Researcher: A phenylalanine sits in a loop beside the strands of this site, offering an aromatic face to a binder. The target is a phage protein from Phascolarctobacterium, possibly a single domain of it: MAGLAKEFEQLGCWESATEEENIVIYGMDFEDEKVFIVFTDDMGKTPVDAKASLVAACYSEDDCFYWGKELENFAAWQHMCNEYKPGSSALLHALEVYELPKNKTK

The starting binder is a nanobody, numbered sequentially along its chain: QVQLAESGGGLVQPGGSLRLSCSASGGLDGINAMGWYRQAPGKQRELVASIDLIFPSGTNYADSVKGRFTISRDNVEKRVYLEMNNLKPEDTAVYYCNALYLSDDYWGQGTQVTVSS

Predicted structure:
């Protein structure tokens, strides 16, 4: 349940419970763009395995889904956060244009 | 690849009720949002109702169906439902299930709903 909670927190993400029992999500607000990003695993559940695919989904402040991205793993997200300031427009853009490495196609 | 299957359409008299059901291949896990659209002859396809699968309180309805239609999900049966009550002739249309997964949207084949005396 709390396998990556500290790791997400250290990168500036918040944590939130959902209405579904035992599902916790992580997210980050982008104030200038008036959106937030939510992180789940590829099944829409709590991400607990740093080596598994990580899904980032972008929502409006009114909880309207905009787009989603599959990240290779937690390290891909960590790398972006090391290069760009948490919550910055540059970080959001890097996420929005992210593409999976070519040799990780399924 | 997500494949959607609708059921529950049919012929009903004005004031009647129907319950549409939609299932997705592989279940609902990972899908961001689902909804129902409808298209009557000679009209453009329009949103009827939608539900966010991450934030379930995120439901939306067309003004013409508010108070009469209810969208819901069932995580045990892995289905999304549209409960249609107090049906009117103007609700006659083909109803399509829609799912949003990452940057893609998926559509069912549609189910006919006919409201006629």

Modeller: Structures and binding changes here are computed, not measured, and reflect a model's view of each variant's interface. Initially, binder Asn32 and Leu100 rest against that phenylalanine, target Phe65, while binder Phe55 covers target Ile25, Phe36, Val38 and Tyr59. Each round modifies the template, the best design so far.

Researcher: What does p.Asn32His do in CDR1?

Modeller: It gives a predicted gain and becomes the template. Both side chains lie against target Phe65, but histidine's ring may suit an aromatic partner better than a small amide does.

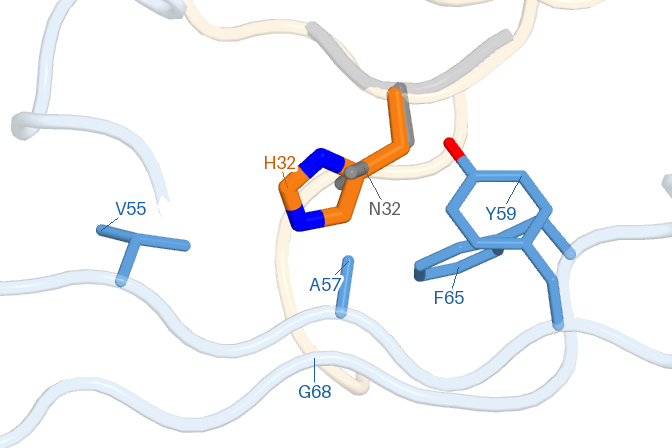
The replacement p.Asn32His near target Tyr59 and Phe65, with the old side chain gray, the new one orange and target residues blue. Here and below, any dashes link polar atoms that lie close in one sampled model; the text counts only contacts that most of the models share.

Researcher: And p.Asp29Glu + p.Gly30Pro, in the same loop?

Modeller: A large predicted loss. Binder Asp29 had touched target Met43 and formed a salt bridge with Lys45, while Gly30 hydrogen-bonded to Met43 backbone to backbone. The variant cannot be placed reliably. Proline lacks an amide hydrogen and restricts the backbone, a plausible but unisolated cause.

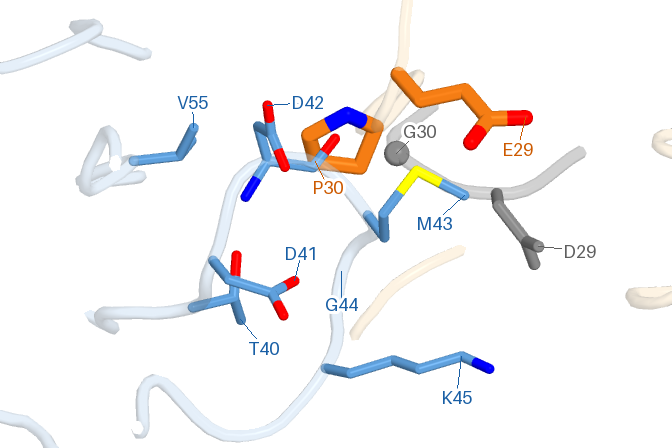
The replacements p.Asp29Glu + p.Gly30Pro near target Met43 and Lys45.

Researcher: What about p.Ser57Pro in CDR2?

Modeller: That is a far poorer predicted binder, with no dependable pose. Serine only grazed target Glu19, so I suspect a second proline after binder Pro56 distorts the loop.

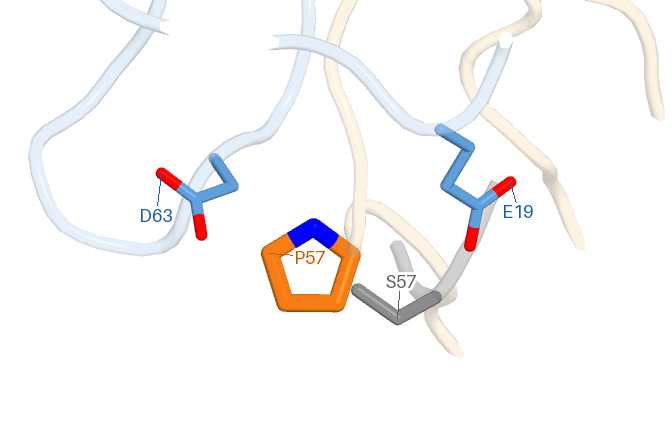
The replacement p.Ser57Pro near target Glu19 and Asp63.

Researcher: How does p.Ile54Val + p.Ser103Leu fare, across CDR2 and CDR3?

Modeller: The predicted loss is large, and the placement uncertain. Binder Ile54 had brushed target Ile25, Thr40 and Tyr59, and Ser103 hydrogen-bonded to the backbone of target Gly68. Valine has less reach and leucine's side chain cannot make that bond, so either could contribute.

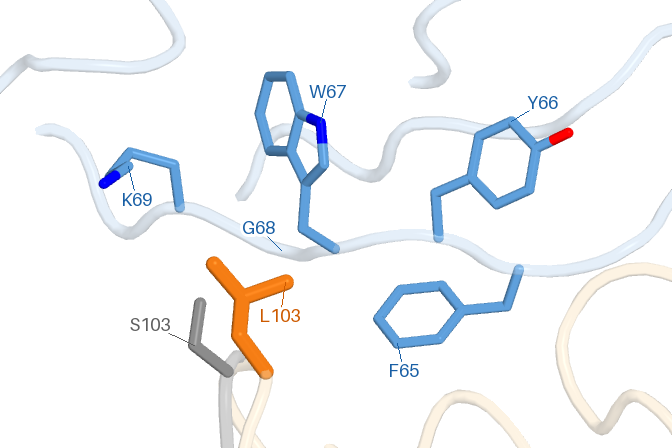
The replacement p.Ser103Leu, overlaid on the earlier pose, near target Trp67 and Gly68.

Researcher: Take p.Asp52His, in CDR2.

Modeller: It brings a large predicted loss. Aspartate sat against target Tyr59 and hydrogen-bonded to it; histidine yields no trustworthy arrangement. A compact carboxylate probably suits the tyrosine hydroxyl better than a bulkier ring.

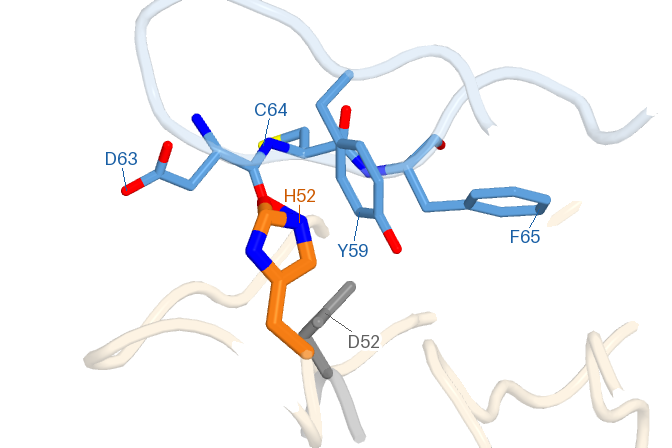
The replacement p.Asp52His near target Tyr59 and Asp63.

Researcher: What happens with p.Asp29Phe + p.Gly30Val?

Modeller: The pair makes a poorer predicted binder. Both new side chains touch target Met43, and valine also reaches Asp42, but the Lys45 salt bridge and the backbone bond to Met43 disappear. Nonpolar contact apparently fails to compensate.

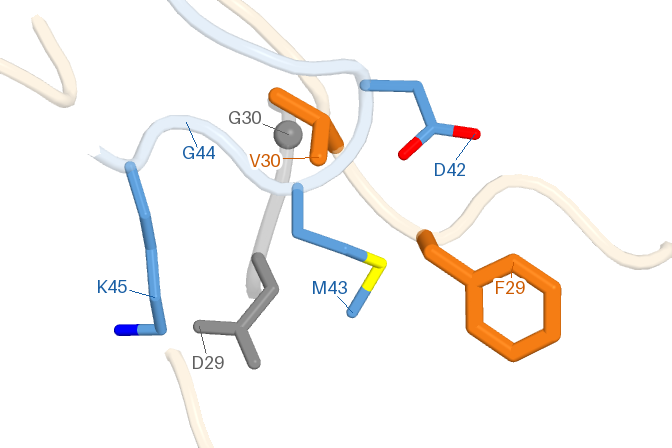
The replacements p.Asp29Phe + p.Gly30Val near target Asp42, Met43 and Lys45.

Researcher: And p.Ser103Asn?

Modeller: Predicted binding is essentially unchanged, so the template stays. Asparagine, also small and polar, preserves serine's hydrogen bond to the backbone of target Gly68.

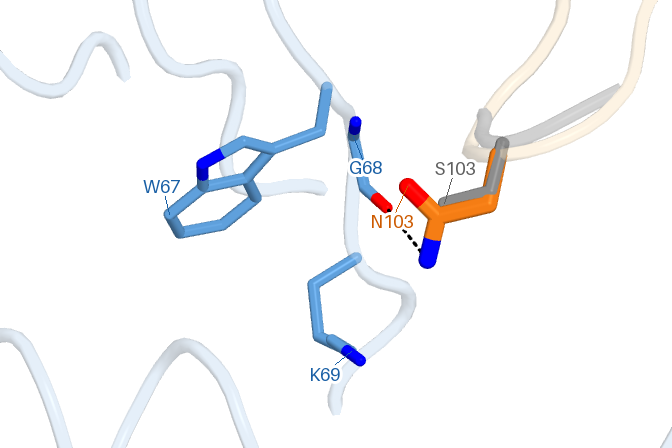
The replacement p.Ser103Asn near target Trp67, Gly68 and Lys69.

Researcher: What does p.Ser57Gln do?

Modeller: There is no appreciable predicted change, and serine stays. Glutamine skims target Glu19 just as serine does. Room for a longer side chain suggests that proline's trouble lay in the backbone.

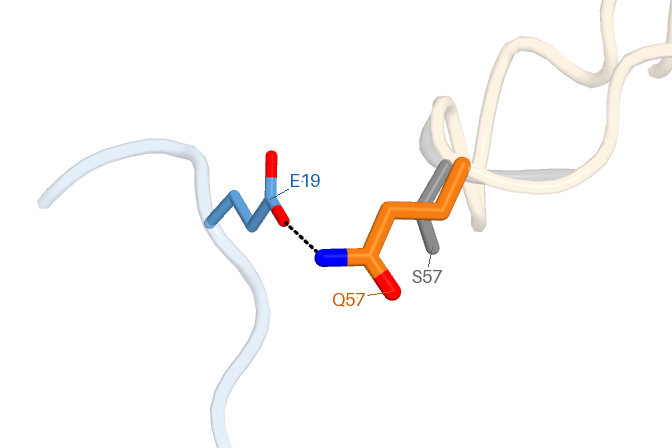
The replacement p.Ser57Gln near target Glu19.

Researcher: How about p.Ala33Val in CDR1?

Modeller: This is a better predicted binder and the new template. Alanine made no consistent contact, whereas valine reaches target Phe65. Its extra methyl groups probably fill space beside the ring, and the gain comes despite binder Asp29 losing its salt bridge with target Lys45.

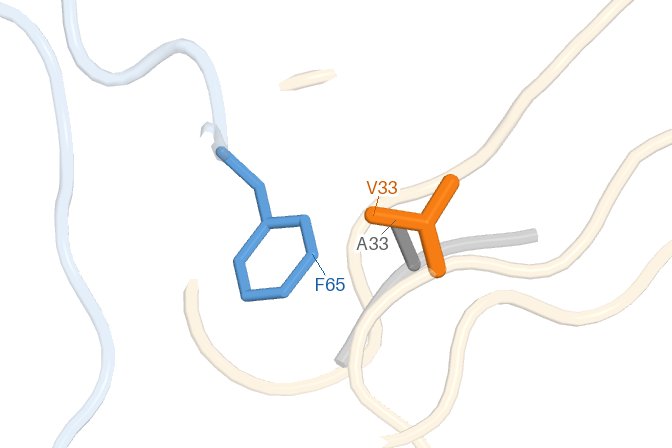
The replacement p.Ala33Val near target Phe65.

Researcher: Suppose position 32 reverts, with p.His32Asn?

Modeller: A predicted loss follows. Asparagine still meets target Phe65, but binder Leu102 loses contact with target Glu70. Histidine is thus favored with either alanine or valine next door.

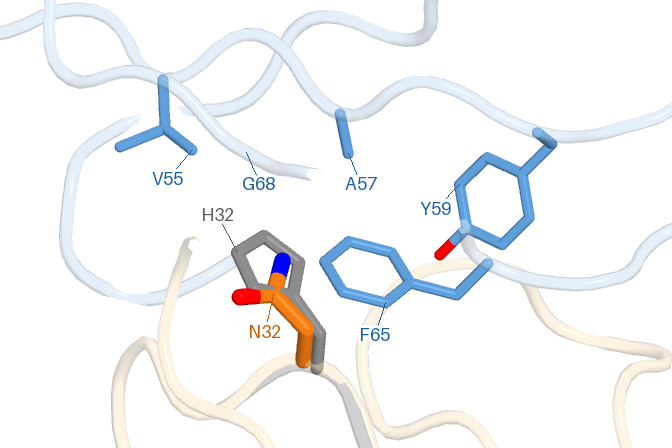
The replacement p.His32Asn near target Tyr59 and Phe65.

Researcher: What of p.Gly58Ile + p.Tyr101Arg, in CDR2 and CDR3?

Modeller: Together they give a predicted loss. Neither original residue had a persistent contact; now isoleucine meets target Asp63 and arginine brushes Glu70. Binder Asp29 shifts from target Met43 to Asp42 and nears the like-charged Glu70, while binder Gly30 gains a backbone bond to Asp42. Binder Phe55 and Leu102 lose target Phe36 and Val55, respectively. The rearrangement seems to cost more than it adds.

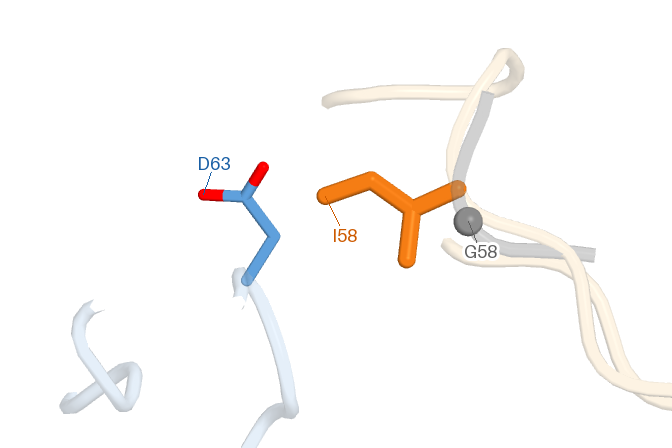
The replacement p.Gly58Ile near target Asp63.

Researcher: And p.Asp52Asn + p.Leu102Val?

Modeller: The result is a much poorer predicted binder, with an unresolved pose. Binder Asp52 had bonded to target Tyr59. Leu102 lay along target Val55, Gly68, Lys69 and Glu70, with a backbone bond to Gly68. Removing the charge or shortening the leucine could each matter.

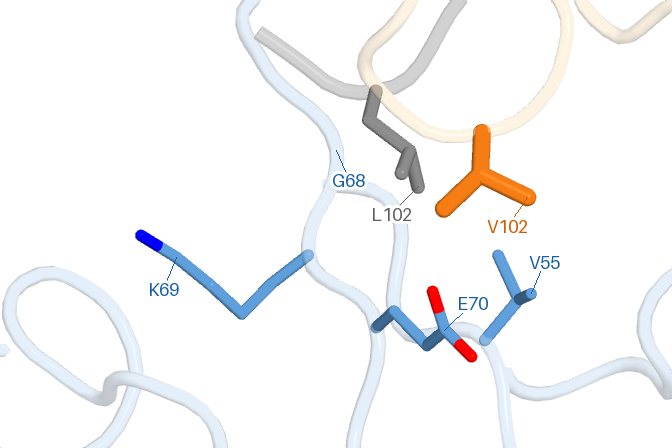
The replacement p.Leu102Val near target Val55, Gly68, Lys69 and Glu70.

Researcher: What comes of p.Asp52Trp + p.Phe55Glu, both in CDR2?

Modeller: A large predicted loss, without a credible placement. Tryptophan puts bulk where aspartate bonded to target Tyr59, and glutamate puts charge where phenylalanine covered target Phe36, Val38 and Tyr59. Both look ill-suited, though their effects cannot be separated.

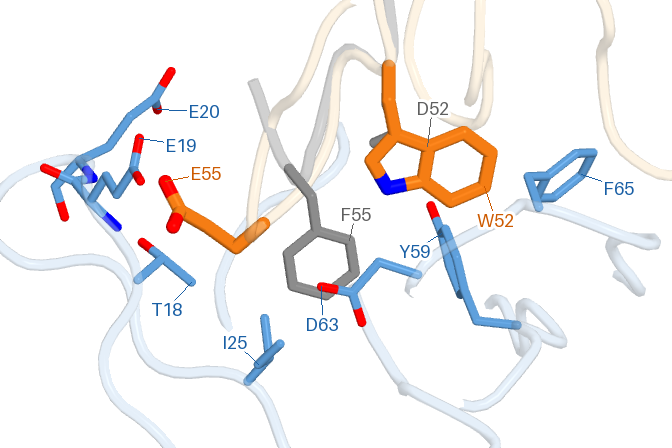
The replacements p.Asp52Trp + p.Phe55Glu, overlaid on the earlier pose, near target Ile25 and Tyr59.

Researcher: How does p.Leu28Ile + p.Ser103Asn turn out, in CDR1 and CDR3?

Modeller: It yields a predicted gain, and both replacements enter the template. The contacts do not explain it. Position 28 has no lasting target contact either way, Asn103 merely brushes target Trp67 and Gly68 without serine's hydrogen bond, and binder Leu102 loses target Val55. Isoleucine might reshape CDR1, since p.Ser103Asn alone was neutral, but that was on an earlier template.

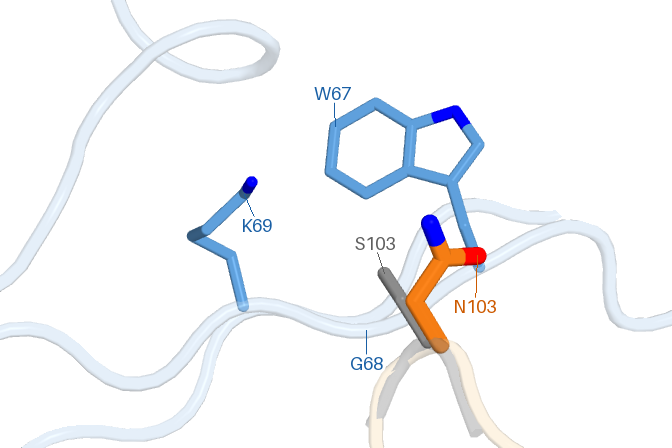
The replacement p.Ser103Asn near target Trp67, Gly68 and Lys69.

Researcher: What about p.Tyr101Arg alone?

Modeller: The predicted loss is large. Tyrosine had no regular target contact, while arginine lands near target Lys106, where like charges may repel. That proximity did not appear in the earlier paired replacement, so tyrosine may also support CDR3's shape.

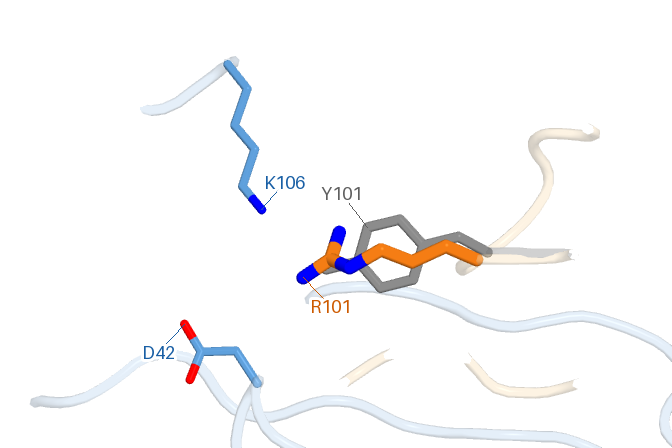
The replacement p.Tyr101Arg near target Asp42 and Lys106.

Researcher: And p.Gly30Ser + p.Gly58Ile?

Modeller: They make a far poorer predicted binder. Binder Gly30 had lightly touched target Asp42, Met43 and Gly44; serine now rests on Met43. Ile58 again meets target Asp63, and binder Phe55 again loses target Phe36. That recurrence suggests isoleucine displaces CDR2, although it never appears alone.

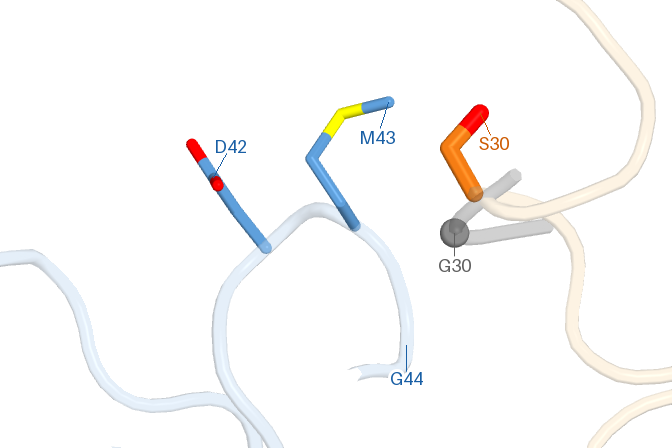
The replacement p.Gly30Ser near target Asp42, Met43 and Gly44.

Researcher: Which design comes out best overall?

Modeller: The one carrying p.Leu28Ile + p.Asn32His + p.Ala33Val + p.Ser103Asn. It is a far better predicted binder than the start, with moderate confidence in its interface: QVQLAESGGGLVQPGGSLRLSCSASGGIDGIHVMGWYRQAPGKQRELVASIDLIFPSGTNYADSVKGRFTISRDNVEKRVYLEMNNLKPEDTAVYYCNALYLNDDYWGQGTQVTVSS

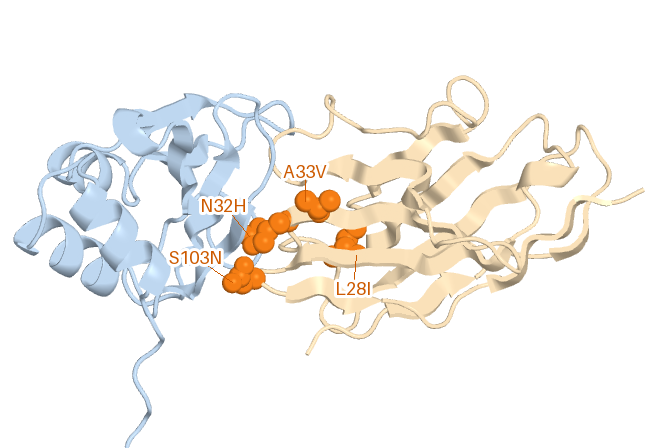
The final complex, with the target pale blue, the binder pale orange and side chains that differ from the start as orange spheres.

Researcher: So what does this target want from a binder?

Modeller: The predictions favor surrounding target Phe65 with histidine at binder position 32, valine at 33 and the original Leu100. At target Tyr59, they favor a compact hydrogen-bonding Asp52 alongside nonpolar Ile54 and aromatic Phe55, which also reach target Val38 and Phe36, respectively. Binder Leu102 lies along the target strand from Gly68 to Glu70 and bonds to its backbone. At the edges, polar Ser57 and framework Asn75 hydrogen-bond to target Glu19 and Glu20, and position 103 accepts serine or asparagine.

The predictions disfavor proline at binder position 57, histidine at 52 and arginine at 101. With less certainty, because those replacements came in pairs, they also favor retaining the glycines at 30 and 58, avoiding charge at 55 and leaving Leu102 unshortened.